# Side-chain swaps in an antibody against a DUF2922 protein

The target is a DUF2922 domain-containing protein from Candidatus Epulonipiscium sp.

Target sequence: MDTNKVLEMIFVADDGGKITISVPSPKEGLTDQEVDAVMDGIIEANIFSNNHGSLVEKSGARKVTKTIEEITLQ

Starting antibody Fv, with heavy and light chains each numbered sequentially: VH: QVQLVQSGAEVKKPGSSVKVSCKASGGTFSHYAISWVRQAPGQGLEWMGGIIPTSGTTNYAQKFQGRVTITADESTSTAYMELSSLRSEDTAVYYCARALPGIDLMLFWGQGTLVTVSS VL: DIQMTQSPSSLSASVGDRVTITCRASQSIEEYLNWYQQKPGKAPKLLIYAASQLISGVPSRFSGSGSGTDFTLTISSLQPEDFATYYCQQTYDDIWTFGQGTKVEIK

Predicted structure:
């Protein structure tokens, strides 16, 4: 069984589009408050701007866990 | 926009200490950790240590443990790095950098401060 | 402290070449590895985080791979602006460390 965890941080850009910044294998114990602060920092940093303009607003965040269980075939 | 401005170049004698400042503007000071990285002429990057301003928690690379002190002043949005017992091999450009704690991305770097240690 | 060893220490390449730089950790650091580009007289610039995730605005010719102890930065078709020194950095523990750097020069 293979388990993959990703932190997805979702923002609204200048053009109204949504941009997701993903961090695979987020450290254990990362709190909601810490994620909230990181997202504020990402907006302030303006380092992820591109052809959609700057990130201007937090839209949401989630931790996504994917588990893959292989089926053995004969 | 987040910017980091460091204090000016310094010339120091062996055995003395240096204290470099790093003033952050833009953004919220408490959203970032501050790291110090040095680079001797023609050499690679060397992480010295860092501080989380809200808790005051510091971590220092083993090489600098006992000689480096990193502090932060939230009221002035300024971080400091003090290196004592200077030797000629401490001649380097010293950078401060702001990192997003928790995900550990060093996003913003100061312009660098040249510290020259000569007899 | 976790040691990070890059190879090669330097390389010469031509525009259009595929360039591969490796970074090896002294213990497993999972995927907690960043790549930086530094040009002379400038502060480093973050290119890749979490081993393989490109910072927005970084050209797609840059890619990163690896986990555990062995990591690779690849530039699929070298451009004039890519001549620089590249550093890996681990952030697995509370004491961060850089590799010694790989200088990419014009052939």
């Amino acid at each position: 069984m293979d388990t993959n965890k990703v932190l997805e941080m979702i923002f609204v850009a200048d053009d109204g589009g949504k941009i997701t910044i993903s961090v695979p294998s987020p450290k254990e114990g990362l709190t909601d408050q810490e994620v909230d602060a990181v997202m504020d920092g990402i907006i302030e940093a303006n380092i992820f701007s591109n052809n959609h303009g700057s990130l201007v607003e937090k839209s949401g965040a989630r931790k996504v866990t994917k588990t893959i269980e292989e089926i053995t075939l004969q | 926009q987040v910017q980091l401005v460091q204090s000016g170049a310094e010339v120091k004698k062996p055995g003395s200490s240096v204290k470099v400042s790093c003033k952050a503007s833009g953004g919220t000071f408490s959203h970032y950790a501050i790291s110090w990285v040095r680079q001797a002429p023609g050499q690679g990057l060397e992480w010295m240590g860092g501080i989380i301003p809200t808790s005051g928690t510091t971590n220092y690379a083993q090489k600098f443990q006992g000689r480096v002190t990193i502090t932060a002043d939230e009221s002035t949005s300024t971080a400091y790095m003090e290196l004592s017992s200077l030797r000629s091999e401490d001649t380097a450009v010293y950078y401060c950098a702001r990192a997003l704690p928790g995900i550990d991305l060093m996003l913003f770097w100061g312009q660098g401060t040249l510290v020259t240690v000569s007899s | 402290d976790i040691q990070m060893t890059q190879s090669p220490s330097s390389l010469s390449a031509s525009v259009g070449d595929r360039v591969t730089i490796t970074c090896r950790a002294s213990q497993s650091i999972e995927e907690y590895l960043n790549w930086y580009q530094q040009k002379p007289g400038k502060a480093p610039k973050l290119l890749i985080y979490a081993a393989s995730q490109l910072i927005s605005g970084v050209p797609s010719r840059f890619s990163g791979s690896g986990s555990g102890t062995d990591f690779t930065l690849t530039i699929s078709s070298l451009q004039p602006e890519d001549f620089a020194t590249y550093y890996c950095q681990q952030t697995y523990d509370d004491i961060w460390t850089f590799g010694q750097g790989t200088k990419v020069e014009i052939k």

Every structure and binding outcome here is a computed prediction, not a measurement.

## The light chain along the target's loops

Problem: Light Glu30 has no steady contact with the target. Would the E30D mutant be preferred over the starting design?

Solution: No; neither is predicted to bind better. The shorter Asp also makes no steady contact, so the starting sequence remains the working design.

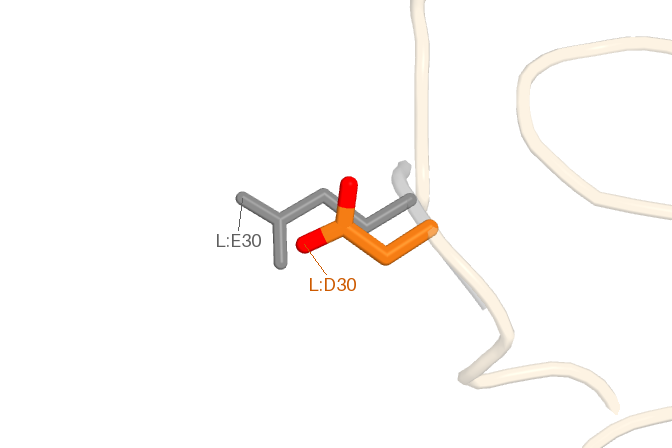
Light E30D has no target residue near enough to draw; close-ups show old side chains in gray, new ones in orange and target residues in blue. These views use one predicted model apiece and draw its polar contacts as dashes; the text follows the consensus of the predictions, so the two can differ.

Problem: Light Tyr32 hydrogen-bonds to the backbone of target Ser25 and rests against Lys27. Does Y32R push affinity up or down?

Solution: Up, in the prediction. Arg keeps both contacts and adds a hydrogen bond to the backbone of target Pro26, although two hydrogen bonds disappear elsewhere. Its long, flexible side chain carries several donors, which probably suits the loop's exposed carbonyls. Y32R joins the working design.

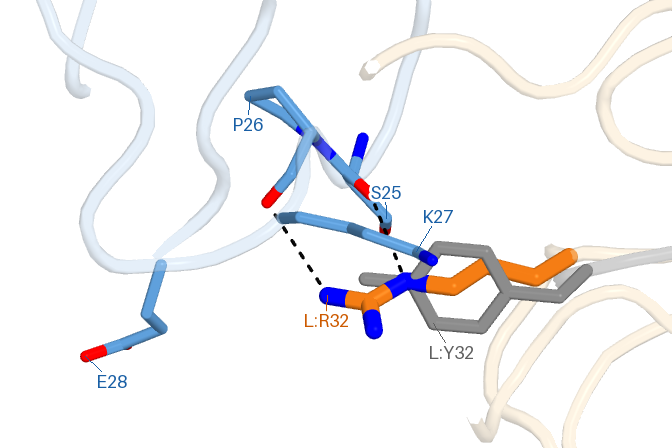
Light Y32R beside target Ser25, Pro26, Lys27 and Glu28.

Problem: The next mutant combines heavy M106I with light E30D/A50T/S56R. Heavy Met106 has no steady contact, light Glu30 now grazes target Ser25, and light Ala50 lies against target Pro24. Light Ser56 touches target Phe48 and hydrogen-bonds to the Ser49 backbone. Will this mutant bind worse?

Solution: No, it is predicted to bind better. Heavy Ile106 still has no steady contact, and light Thr50 stays on target Pro24. Light Asp30 touches and hydrogen-bonds to target Ser25, while light Arg56 hydrogen-bonds to target Asn46, Ser49 and the Ile47 backbone. These polar contacts may help, but this mutant alone cannot apportion credit. All four swaps are kept.

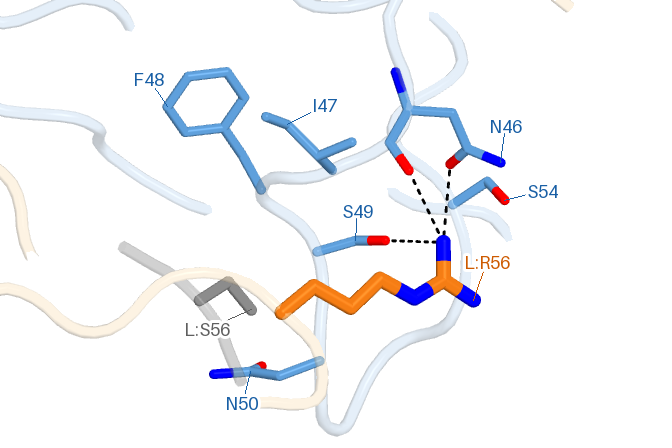
Light S56R among target Asn46, Ile47, Phe48, Ser49, Asn50 and Ser54.

## The first loop of each chain

Problem: Heavy Gly27 only brushes Glu44 on the target's helix. Is G27Y a stronger binder, a weaker binder or no change?

Solution: A much weaker binder, by prediction. Tyr adds no real contact, and neighbouring heavy Thr28 loses both its hydrogen bonds to target Glu44, while heavy Tyr32 gains contacts with target Ala37 and Gly41. Glycine may allow a loop shape that positions heavy Thr28, so a bulky replacement could disturb it. Gly stays.

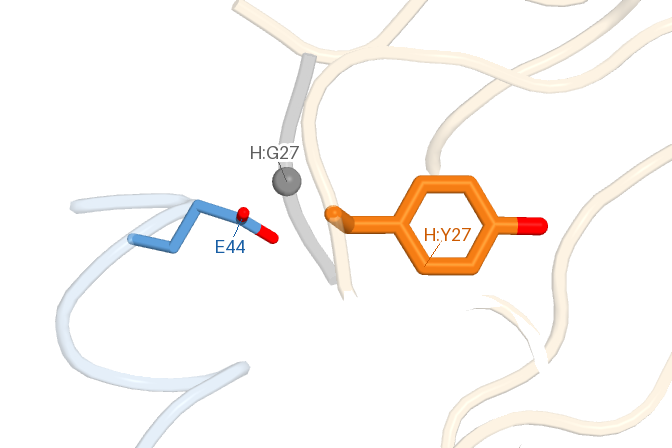
Heavy G27Y near target Glu44, with the old binder overlaid on the new pose.

Problem: Light Asp30 touches and hydrogen-bonds to target Ser25. Is complex formation favoured or disfavoured by the reversal, D30E?

Solution: Disfavoured, in the model. Glu scarcely reaches target Ser25, and heavy Leu100 and Ile103 each lose a hydrophobic contact. Asp appears to fit this spot more closely, although the two were equivalent in the starting design, so the preference seems to depend on the surrounding residues. Asp is retained.

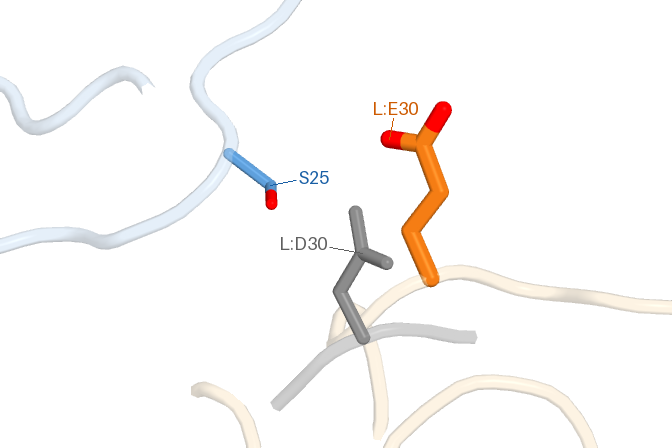
Light D30E next to target Ser25.

Problem: Light Glu31 sits against target Pro24. Would the E31Y mutant be preferred over the working design?

Solution: No, the working design is predicted to bind better. Tyr touches the same proline without finding another partner, and light Asp30 loses its hydrogen bond to target Ser25. The ring may unsettle the local fit. The swap is dropped.

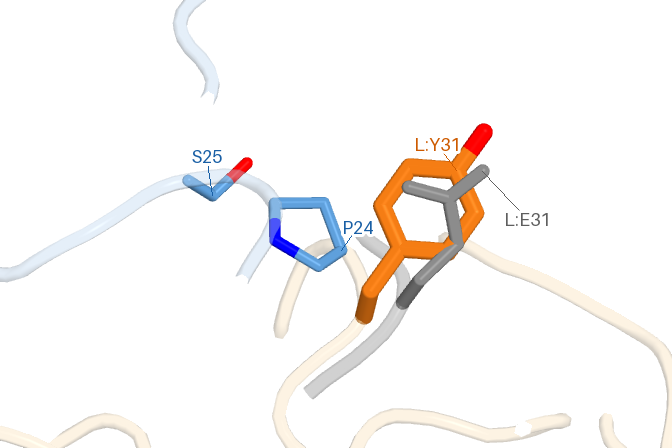
Light E31Y beside target Pro24 and Ser25.

## The third heavy loop and the hydrophobic surface

Problem: Heavy Phe108 lies against target Ala45. Does F108P move affinity up or down?

Solution: Sharply down, by prediction. The mutant cannot be placed on the target with confidence, so its contacts are unknown. Proline removes an aromatic ring and a backbone hydrogen-bond donor while restricting the chain, which could distort the base of this loop. Phe stays.

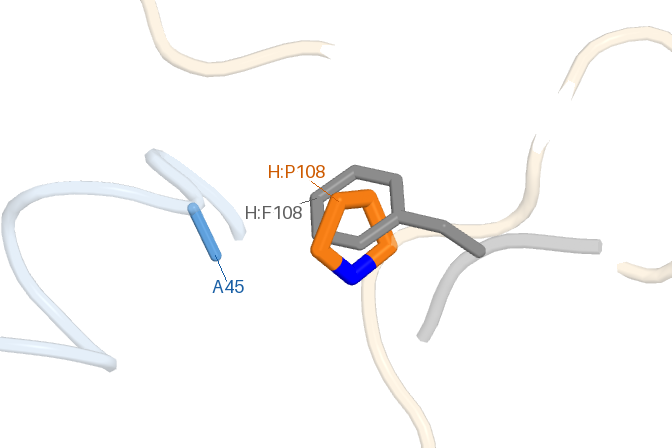
Heavy F108P with target Ala45.

Problem: Heavy Gly102 makes only glancing contact with target Lys27 and Leu30. Is the G102I mutant going to bind worse?

Solution: No, it is predicted to bind far better. Ile nestles against target Leu30, Glu34, Val35 and Val38, and heavy Leu100 also gains contact with target Val38. The branched side chain probably buries a largely hydrophobic patch that glycine leaves unfilled, outweighing a few contacts lost elsewhere. G102I enters the working design.

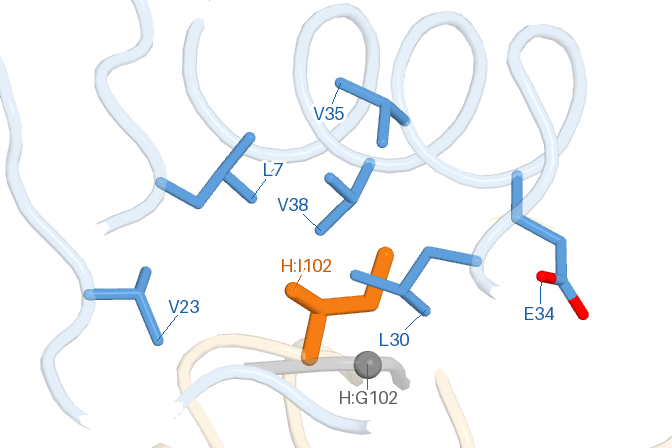
Heavy G102I among target Leu7, Val23, Leu30, Glu34, Val35 and Val38.

Problem: Light Ile55 rests on target Ile47. Does I55L belong under stronger binder, weaker binder or no change?

Solution: No change is predicted. Leu meets the same residue, suggesting that hydrophobic bulk matters more here than where the side chain branches. Ile remains.

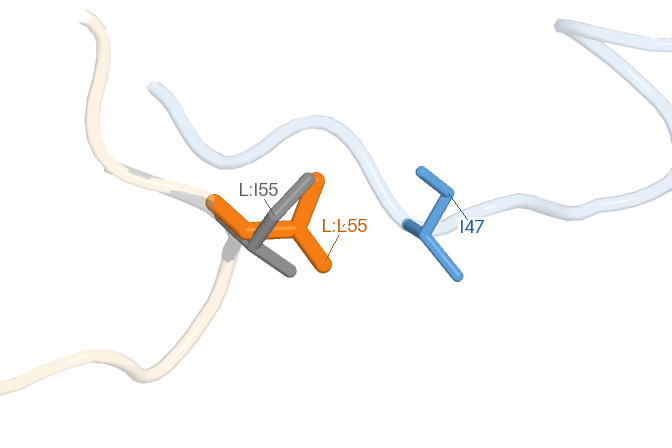
Light I55L against target Ile47.

Problem: Consider heavy H31L/I102Y/I103F together with light T50I. Heavy His31 touches target Asp40 and Gly41 and hydrogen-bonds to Glu44. Heavy Ile102 covers target Leu30, Glu34, Val35 and Val38, heavy Ile103 meets target Val23 and Phe48, and light Thr50 touches target Pro24. Do these swaps favour or disfavour complex formation?

Solution: They are predicted to disfavour it. Heavy Phe103 reaches further, to target Met9, Ile21 and Ile42, and light Ile50 adds target Val23. Heavy Leu31 adds target Ala37 but cannot hydrogen-bond to Glu44. Heavy Tyr102 hydrogen-bonds to target Glu34 but leaves Val35, and heavy Leu100 and Pro101 lose target Val38. The rings may crowd the loop, or the lost hydrogen bond may matter; no single swap can be blamed. None is kept.

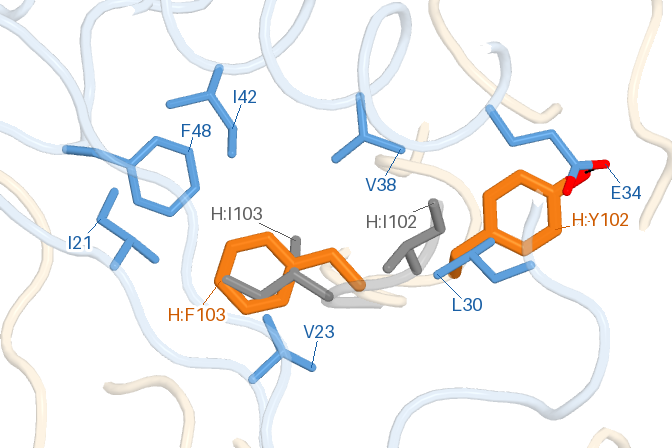
Heavy I102Y/I103F with target Ile21, Val23, Leu30, Glu34, Val38, Ile42 and Phe48.

## Around the rim of the interface

Problem: Heavy Tyr32 lies against target Glu44 and hydrogen-bonds to it. Would the Y32N mutant be preferred over the working design?

Solution: No, the prediction favours the working design. Asn has no steady target contact, and heavy His31 also loses its hydrogen bond to target Glu44. Although Asn can donate hydrogen bonds, it is probably too short to do so here. Tyr stays.

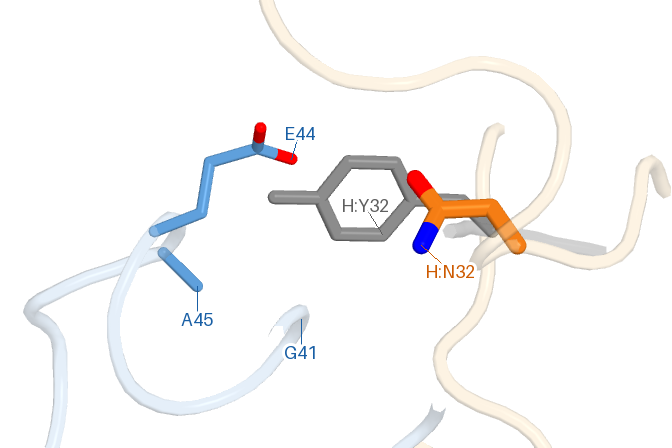
Heavy Y32N near target Gly41, Glu44 and Ala45.

Problem: Light Asp94 forms a salt bridge with target Lys27. In which direction does D94T push affinity?

Solution: Neither direction, the prediction suggests. Thr loses the bridge and only skims the lysine. An exposed charge pair may contribute little, since water solvates both partners well when they are apart. Asp is left in place.

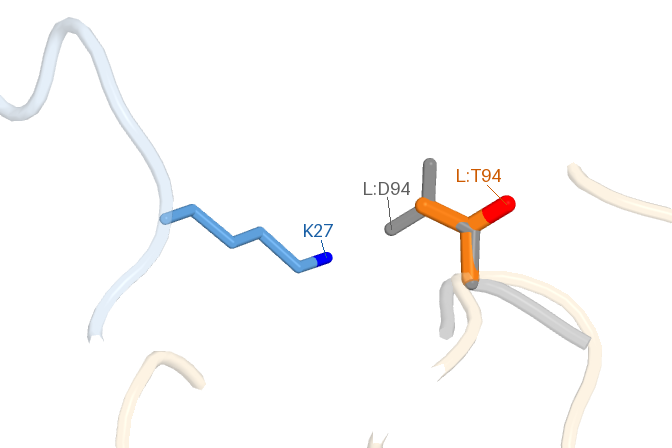
Light D94T beside target Lys27.

Problem: Light Asp30 still touches and hydrogen-bonds to target Ser25. Will the D30Y mutant bind worse?

Solution: No, predicted binding is about equal. Tyr keeps the contact without the hydrogen bond, while light Arg32 regains one to the backbone of target Ser25. That bond may compensate, or close contact may be enough, since Asp and Tyr both achieve it and Glu does not. Asp remains.

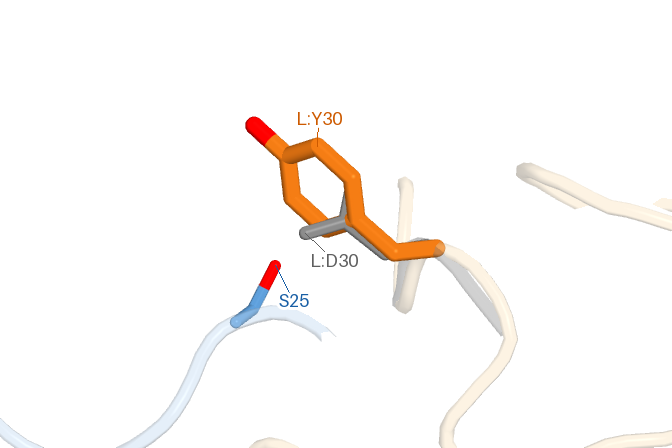
Light D30Y against target Ser25.

Problem: Light Tyr92 has only marginal contact with target Ser25. Sort Y92F as stronger, weaker or unchanged.

Solution: Unchanged, as modelled. Phe is just as peripheral, brushing target Lys27 instead, so the hydroxyl appears to do little at the interface. The working design keeps Tyr.

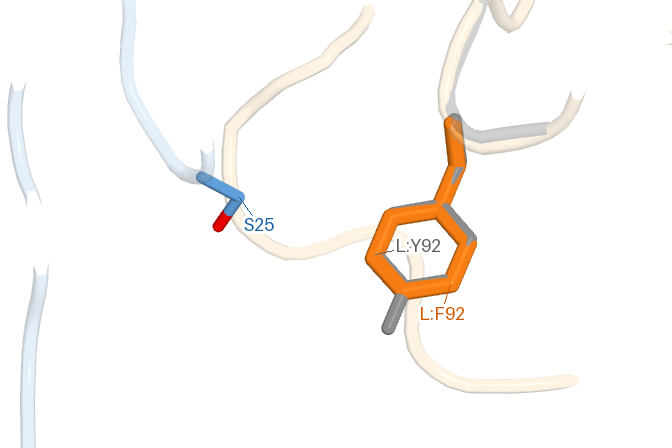
Light Y92F near target Ser25.

Problem: Light Arg56 now hydrogen-bonds to target Asn46 and Ser54, touches Ile47 and Phe48, and pairs backbone to backbone with Ile47. Is complex formation favoured or disfavoured by R56T?

Solution: Neither; predicted binding is about the same. Thr keeps the backbone pairing, hydrogen-bonds to the main chain of target Ile47, Phe48 and Ser49, and touches the last two. Hydrogen bonding to this loop seems achievable without arginine's length or charge. Arg stays.

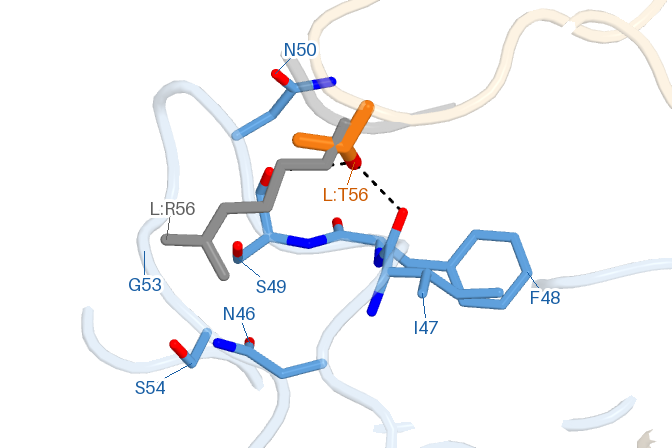
Light R56T among target Asn46, Ile47, Phe48, Ser49, Asn50, Gly53 and Ser54.

## What the target asks of a binder

The best design carries heavy G102I/M106I and light E30D/Y32R/A50T/S56R. It is predicted to bind far better than the start, with a confidently modelled interface.

Final sequence: VH: QVQLVQSGAEVKKPGSSVKVSCKASGGTFSHYAISWVRQAPGQGLEWMGGIIPTSGTTNYAQKFQGRVTITADESTSTAYMELSSLRSEDTAVYYCARALPIIDLILFWGQGTLVTVSS VL: DIQMTQSPSSLSASVGDRVTITCRASQSIDERLNWYQQKPGKAPKLLIYTASQLIRGVPSRFSGSGSGTDFTLTISSLQPEDFATYYCQQTYDDIWTFGQGTKVEIK

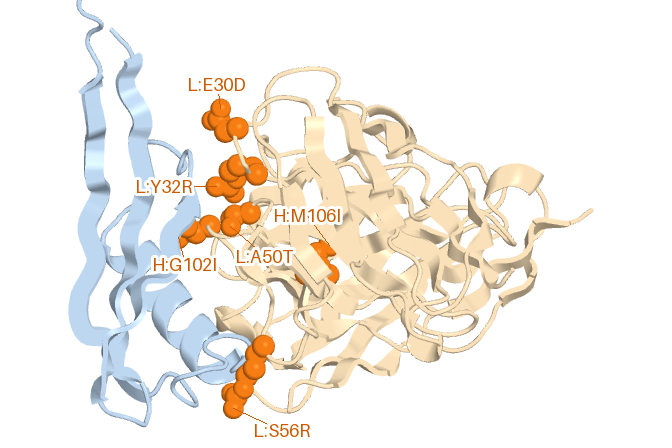
The whole final complex, with the target pale blue, the binder pale orange and side chains that differ from the start as orange spheres.

The predictions favour a hydrophobic third heavy loop. Heavy Ile102, the largest single-swap gain, covers target Leu30, Val35 and Val38. Heavy Leu100, Ile103, Leu105, Leu107 and Phe108 extend the cover across target Val23, Ile42, Ala45, Ile47 and Phe48.

Around that core, they favour hydrogen-bond donors with the right reach. Heavy Thr28, His31 and Tyr32 converge on target Glu44, and light Arg32 engages the backbone around target Pro24 to Pro26. Light position 56 accepts Arg or Thr against the target's Asn46 to Ser49 loop, light 55 takes Ile or Leu, and light 30 takes Asp or Tyr. The hydroxyl at light 92 and the salt bridge at light 94 appear dispensable.

The predictions argue most strongly against Tyr at heavy 27 and Pro at heavy 108. They also disfavour Asn at heavy 32, Tyr at light 31, a return to Glu at light 30, and the combined mutant with aromatic rings at heavy 102 and 103, despite its wider reach across the target.